The starting design was a 79-residue minibinder modelled against a DNA methyltransferase, or possibly one domain of it. Its first helix lay across strand and loop residues of the target, while its third helix and the following loop met an exposed target loop.

Target sequence: MSSTTGNKIARDDYPTPIVTVEALLDKLNLKPDDTFLEPCRGTRNIFDRVDLPDKQKFWAEINEGVDYLTTSFPQQDVIITNPPFSLTIEFLKKSLSELAPDGTLAYLQRVNFLGSKCRVNFWAEIGFPNKTPVIIPRPRFVNGGSDSCEYMWMIWDKGNRFSDIPNGISHIISK

Starting binder: RPLSGLTPEEELEFWLDALRRQFAKALRRKGFDVESPEDLPRLRGDPRVRELAEEFVAEQREHFQHVPALEAFLREFER

Predicted structure:
């Protein structure tokens, strides 16, 4: 079964596993004056763990009446989310346009997203992520069982806020 | 409404604070002595800073469409 057919609502409803979030955020070096945006806040597992004052954190969540694709935000230093997989291209284009020149963007995504044939022009236009740590073990999504796909944090780290994650092929250990 | 529970005036100030914060960083990247948004009033009337504020707003308009906030921001540097 293709991960892109008919599973949008079921996958989009599952909270991001806390251990998956902690694996990323334990390596994040925030600057005191950073701003943060979460385009799809969900159950707040990422949002509440980003160590910045609330006045420096922005969000969208369709289930709370804020549609990221129709809401505009000023420039942001850090953008991290688990996007709806069916809308990842649209979300990513918008997030990169909102990202500061020295910003850091991280999306939770299946590894096979990187290699789809339709991505050739996309990566040529926006640039390939410079850090793609594969998450080990595979994330376990509550009440949906384990997804049999490999997952990564897909990262554009222009400001090197993930200095301990190597460029290129790497991995990240979650509990 | 992107910011649940805010009055229009509170929302405007929220967006202004975000714009000021990012502009202070943009000035710092260009070598100005700006550590935080609270340093920006010292730079009112500087023609170089005014020109940079106009460029900054032009860049923000590519993805941020809150016209009242953008206009209020620019007015802070019109002198």
């Amino acid at each position: 079964m293709s991960s892109t057919t008919g599973n949008k609502i079921a996958r989009d409803d599952y909270p991001t596993p806390i251990v998956t979030v902690e694996a990323l955020l334990d390596k994040l070096n925030l600057k005191p004056d950073d701003t943060f945006l979460e385009p799809c806040r969900g159950t707040r597992n990422i949002f509440d763990r980003v160590d910045l004052p609330d006045k420096q954190k922005f969000w969208a969540e369709i289930n709370e009446g804020v549609d990221y694709l129709t809401t505009s935000f000023p420039q942001q230093d850090v953008i991290i989310t688990n996007p709806p997989f069916s809308l990842t291209i649209e979300f990513l284009k918008k997030s990169l346009s909102e990202l500061a020149p020295d910003g850091t963007l991280a999306y939770l995504q299946r590894v096979n997203f990187l290699g789809s044939k339709c991505r050739v022009n996309f990566w040529a236009e926006i640039g390939f992520p410079n850090k793609t740590p594969v998450i080990i073990p595979r994330p376990r999504f509550v009440n949906g069982g384990s997804d049999s796909c490999e997952y990564m944090w897909m990262i554009w780290d222009k400001g090197n806020r993930f200095s301990d994650i190597p460029n290129g092929i790497s991995h990240i250990i979650s509990k | 409404r992107p910011l649940s529970g805010l009055t229009p005036e509170e929302e405007l100030e929220f967006w202004l604070d975000a714009l000021r914060r990012q502009f202070a960083k943009a000035l710092r990247r260009k070598g100005f002595d700006v550590e935080s948004p609270e340093d920006l009033p010292r730079l009112r009337g500087d023609p170089r800073v005014r020109e940079l504020a106009e460029e900054f707003v032009a860049e923000q308009r590519e993805h941020f469409q809150h016209v009242p906030a953008l206009e209020a921001f620019l007015r802070e540097f019109e002198r």

The binder's Phe14, Trp15 and Ala18 gathered around target Phe58, and its Trp15 and Phe64 covered target Phe73 and Pro74. Further along the first helix, Lys25, Arg28 and Arg29 paired with the target's Asp77, Asp33 and Asp102, respectively. All structures here were computed, so every effect on binding is a prediction rather than a measurement.

Trial 1 made the binder changes S4P/R28A/Q60E. Ser4, in the opening loop, had no stable contact, Arg28 formed its salt bridge, and Gln60 in the third helix hydrogen-bonded to the backbone of target Gln75. Introducing these changes raised predicted binding, and the variant became the incumbent, the design on which further changes were made and judged. Pro4 rested against target Trp59 and Val66, while Glu60 kept the hydrogen bond and packed against target Pro74 and Gln75. Ala28 let go of target Asp33, but binder Arg21 paired with it instead. The added packing may explain the gain, though no single change can be credited.

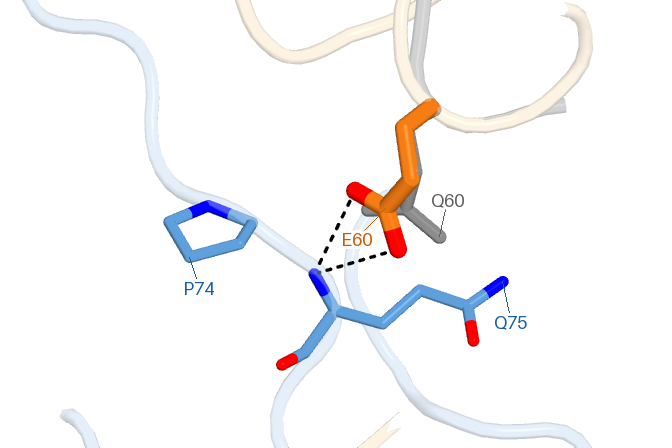
Q60E beside target Pro74 and Gln75, with the old side chain gray, the new one orange and target residues blue. Here and below, any dashes link polar atoms that lie close in one sampled model; a bond that most other predictions lack is treated as absent in the text.

Trial 2 changed two loop residues, S36Y/F64V. Ser36 grazed target Asp33, and Phe64 lay over target Ser72, Phe73 and Pro74. For this pair, predicted binding worsened sharply. The variant could not be placed reliably on the target, so its contacts were unknown, but valine may have been too small to cover the surface the ring had occupied.

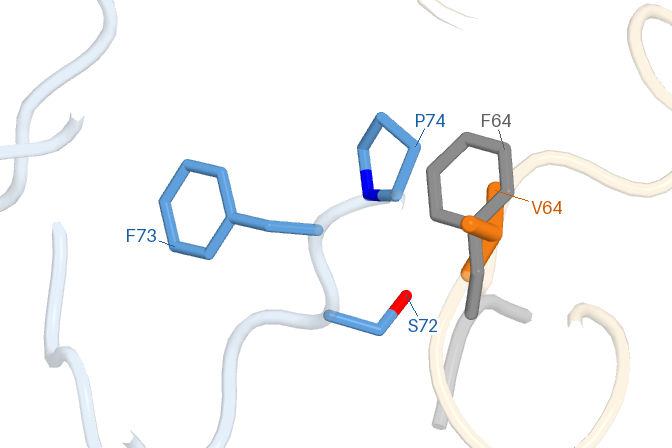
F64V, overlaid on the earlier design's pose, with target Ser72, Phe73 and Pro74.

Trial 3 combined H63I/F64W/H66N. Besides Phe64, this involved His63 in the third helix, which hydrogen-bonded to the target's Phe73 backbone and touched its Pro74, Gln75 and Glu98. Binder His66 only brushed target Ser72. The computed outcome was a large loss of binding, with no dependable pose. Isoleucine cannot make a side-chain hydrogen bond and tryptophan is bulkier than phenylalanine, so either could have disturbed the fit.

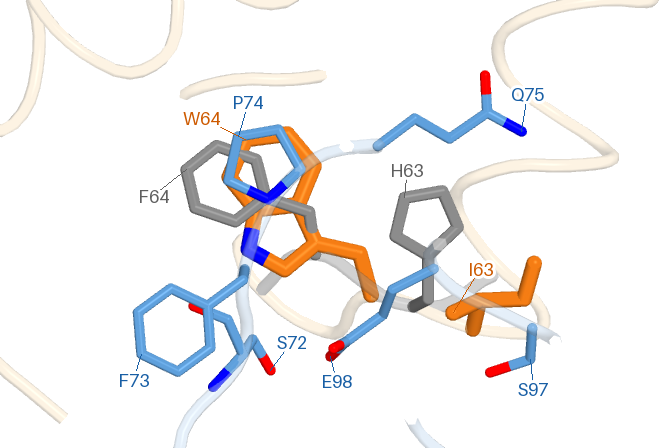
H63I/F64W near target Ser72, Phe73, Pro74, Gln75 and Glu98.

Trial 4 tested R21K/Q22L/S36N. In the first helix, Arg21 paired with target Asp33 and touched target Thr35 and Gln56, while Gln22 hydrogen-bonded to target Thr35 and Asp77. Ser36 was peripheral. Introducing the set lowered predicted binding steeply and left the placement uncertain. One plausible cause was leucine, which offers nothing to the polar partners of the glutamine it replaced.

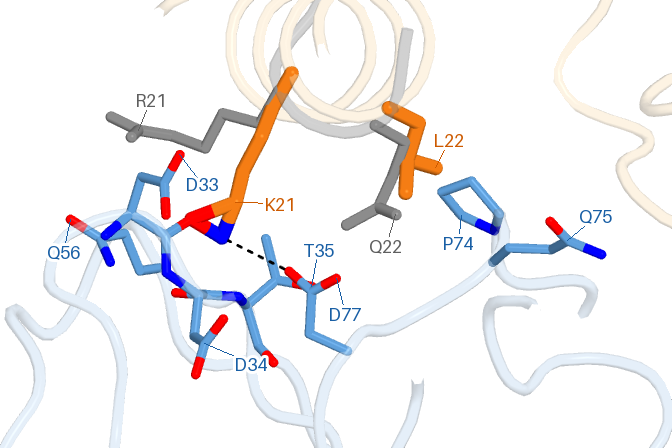
R21K/Q22L among target Asp33, Thr35, Gln56, Gln75 and Asp77.

Trial 5 was P2R/W15I/E60Q. Pro2 in the opening loop touched target Thr71, Trp15 spanned target Phe58, Phe73 and Pro74, and Glu60 met target Pro74 and Gln75. Here the prediction was much weaker binding, and no clear pose emerged. Since the starting design had accommodated Gln60, suspicion fell more on the loss of the proline or of the flat aromatic face at position 15.

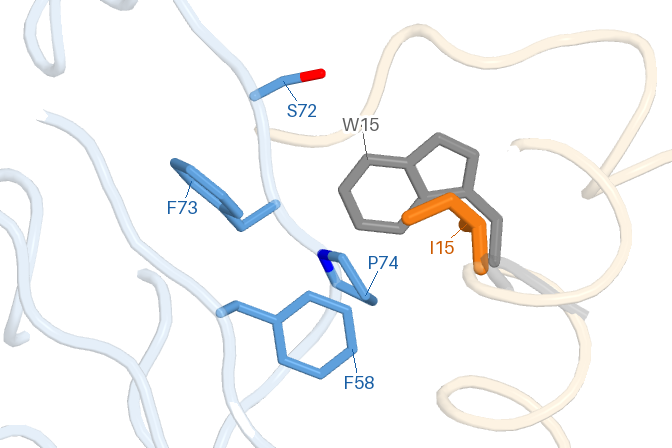
W15I, overlaid on the earlier design's pose, with target Phe58, Phe73 and Pro74.

Trial 6 brought F14Y/Q22N/E60L. Phe14 leaned on target Lys55 and Phe58, Gln22 linked target Thr35 and Asp77, and Glu60 bonded to the backbone of target Gln75. The outcome was a heavy loss of predicted binding, without a trustworthy structure. Asparagine keeps glutamine's amide but may have lacked the reach, although the other two changes could also have contributed.

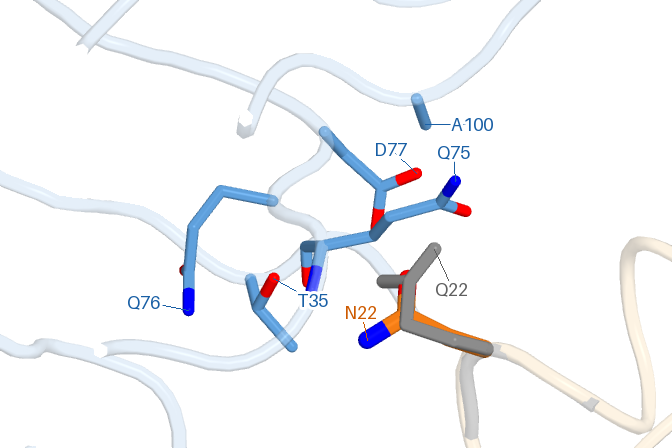
Q22N, overlaid on the earlier design's pose, with target Thr35, Gln75 and Asp77.

Trial 7 paired F14I/E60K, replacing the ring on target Lys55 and Phe58 and the acid beside target Pro74 and Gln75. Introducing both greatly reduced expected binding, and the pose was unresolved. A branched side chain may have fitted target Phe58 less well than a ring, or lysine may have suited the backbone contact poorly.

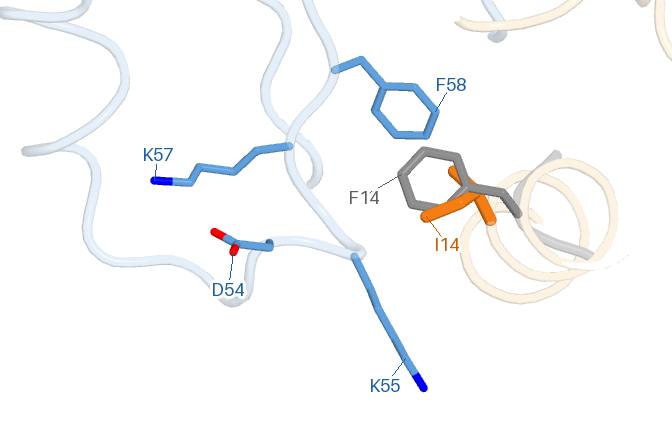
F14I next to target Lys55 and Phe58.

Trial 8 made Q22S/E35K. Gln22 held its hydrogen bonds to target Thr35 and Asp77, whereas the binder's loop residue Glu35 scarcely reached target Asp33. With this pair, modelled binding was far worse, and no reliable complex resulted. Serine was probably too short to reach glutamine's partners, though the charge reversal was not tested alone.

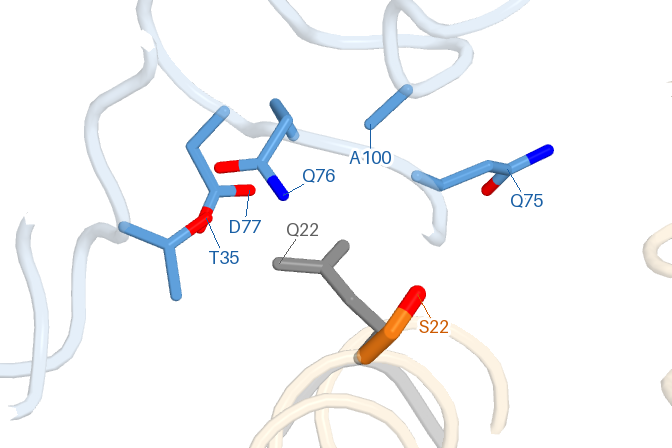
Q22S facing target Thr35, Gln75 and Asp77.

Trial 9 tested W15F/E60Q. Trp15 covered target Phe58, Phe73 and Pro74, and Glu60 lay against target Pro74 and Gln75. The outcome was a gain in predicted binding, and both changes entered the incumbent. Phe15 kept target Phe58 and Pro74, binder Ala18 now also reached that proline, and Gln60 retained the backbone hydrogen bond. The smaller ring may have let the helix settle differently. The contacts did not fully explain the gain, since several were lost, including hydrogen bonds from binder Gln22 to target Thr35 and from binder His63 to target Phe73.

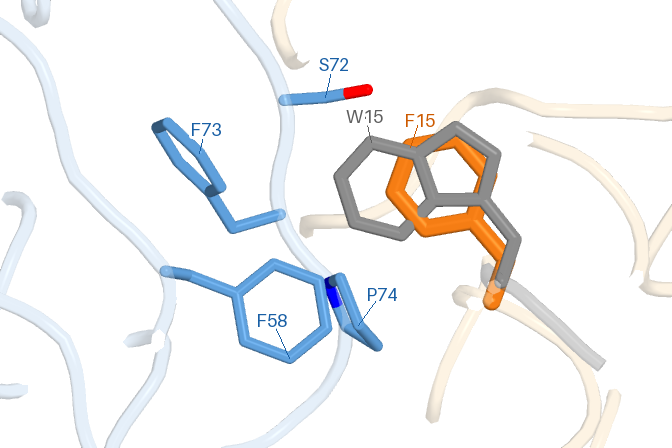
W15F against target Phe58, Phe73 and Pro74.

Trial 10 combined F14Y/R29F/Q60N. Phe14 touched target Lys55 and Phe58, Arg29 lay on target Pro101 and paired with target Asp102, and Gln60 bonded to target Gln75. Introducing these changes cut predicted binding severely, leaving no credible pose. Phenylalanine could not have kept the salt bridge, but the added hydroxyl and the shortened amide were also possible causes.

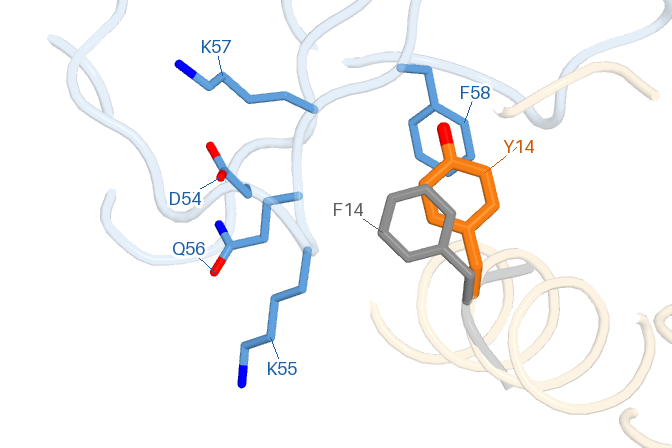
F14Y, overlaid on the earlier design's pose, with target Lys55 and Phe58.

Trial 11 was F15A/F56T. Phe15 packed against target Phe58 and Pro74, while the binder's Phe56, in the third helix, only skimmed target Gln75. In this case computed binding fell a long way, and the placement was doubtful. Alanine probably left a gap in the hydrophobic patch, and threonine might also have unsettled the binder's own fold.

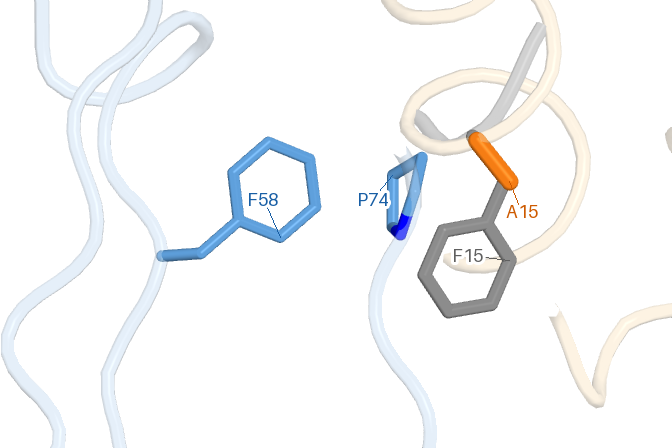
F15A, overlaid on the earlier design's pose, with target Phe58 and Pro74.

Trial 12 altered the opening loop with R1Q/P4W. Arg1 had marginal contact with target Val66, and Pro4 sat on target Trp59 and Val66. The predicted outcome was stronger binding, and this variant became the incumbent. Gln1 made no lasting contact, but Trp4 packed against target Phe58, Trp59 and Phe73 and hydrogen-bonded to the backbone of target Trp59. A large ring joining this aromatic cluster seemed the likelier source of the gain, although it was not isolated.

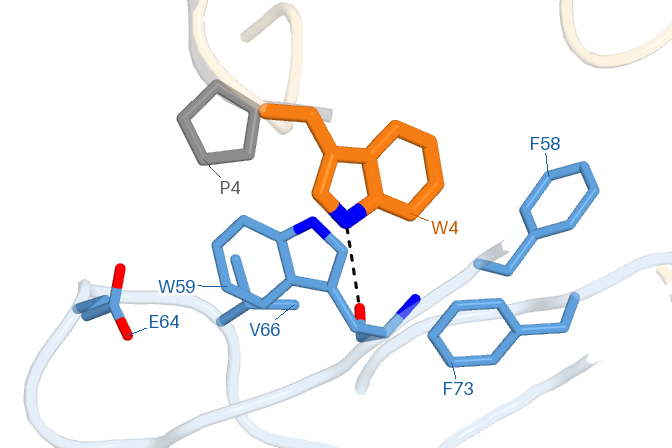
P4W among target Phe58, Trp59, Val66 and Phe73.

Trial 13 made W4S/P37Y. Trp4 occupied the aromatic cluster, and Pro37 in the second helix touched target Asp33. Introducing the pair lowered predicted binding. Ser4 reached only target Trp59, Tyr37 still touched target Asp33, and binder Arg21 gained a hydrogen bond to target Gln56. The lost aromatic packing was the most plausible cost.

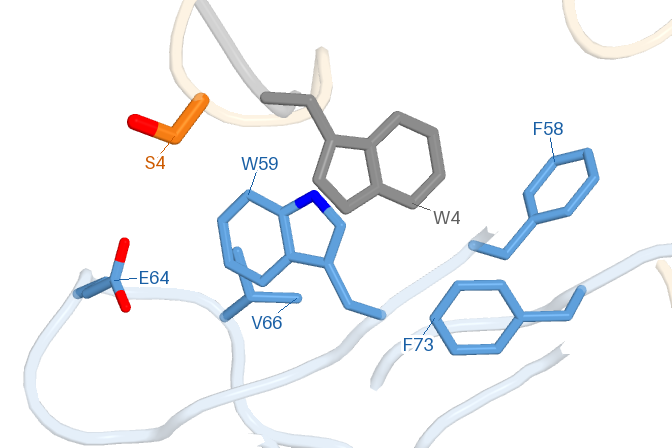
W4S among target Phe58, Trp59, Val66 and Phe73.

Trial 14 tested S36R/F64Q. Ser36 lay at the fringe of target Asp33, and Phe64 covered target Ser72, Phe73 and Pro74. For these changes, expected binding was much poorer. Arg36 still hardly met the aspartate, and Gln64 kept only target Pro74. Binder His63 lost a backbone hydrogen bond to target Ser72, though binder Lys25 gained one to the main chain of target Asp33. This suggested that the phenyl ring helped seat its whole stretch of the binder.

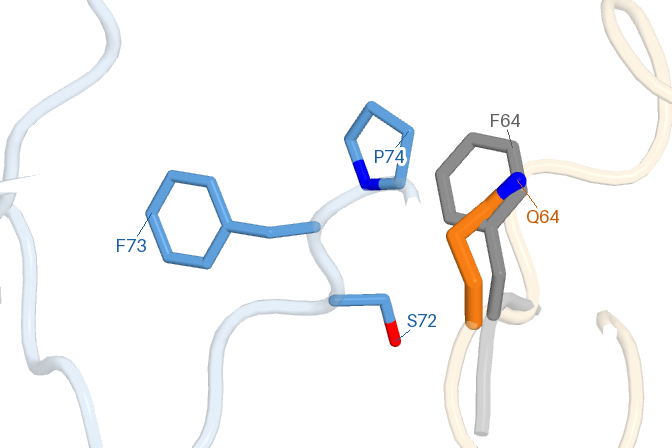
F64Q beside target Ser72, Phe73 and Pro74.

Trial 15 combined W4I/R21Q/K25H. Trp4 touched the three target aromatics, Arg21 paired with target Asp33, and Lys25 paired with target Asp34 and Asp77. The outcome was a large predicted loss of binding, with no settled pose. Removing two positive charges opposite an acidic surface probably hurt, as may the loss of the indole.

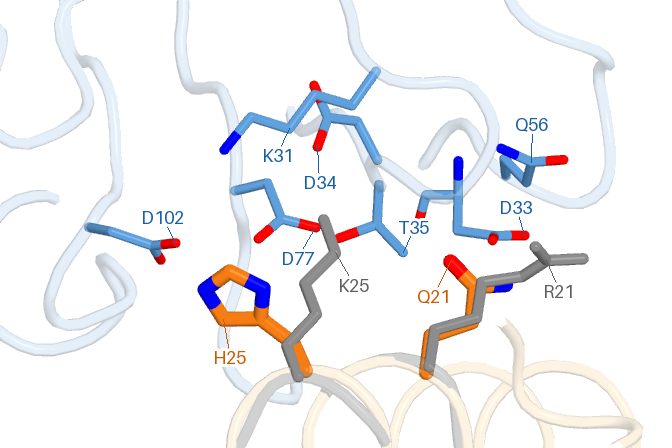
R21Q/K25H, overlaid on the earlier design's pose, with target Asp33, Asp34, Thr35, Gln56 and Asp77.

The best design overall was the incumbent from trial 12, which differed from the start by R1Q/S4W/W15F/R28A. Its interface was modelled with confidence, and it was predicted to bind far better than the start.

Final binder: QPLWGLTPEEELEFFLDALRRQFAKALARKGFDVESPEDLPRLRGDPRVRELAEEFVAEQREHFQHVPALEAFLREFER

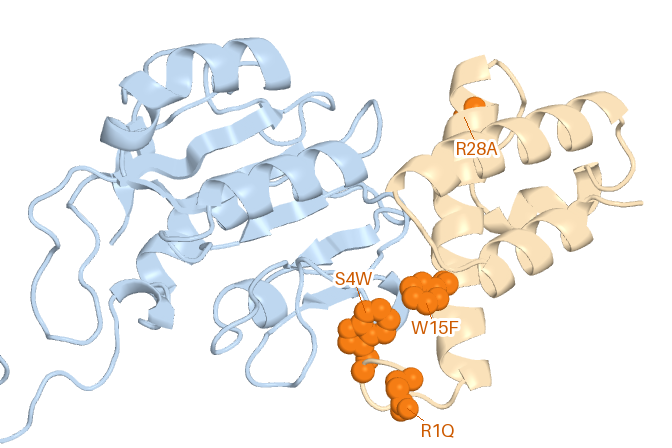
The final complex, with the target pale blue, the binder pale orange and side chains that differ from the start as orange spheres.

The predictions favored aromatic cover for the target's Phe58, Trp59, Phe73 and Pro74, supplied by tryptophan at binder position 4 and phenylalanine at 14, 15 and 64. They favored glutamine at binder position 22 to hydrogen-bond with target Asp77, and glutamine or glutamate at 60 to reach the backbone of target Gln75. The best design also kept long, positive side chains at 21, 25 and 29 opposite the target's aspartates, and its His63 and Gln65 made backbone hydrogen bonds to target Ser72. Binder Arg28 appeared dispensable. Because changes always came in groups, these preferences are inferences. Within that limit, the predictions argued against non-aromatic residues at 15, giving up the tryptophan at 4, replacing phenylalanine at 14 or 64 even with another aromatic, shorter or nonpolar side chains at 22 and 60, and removing the positive charges at 21, 25 and 29.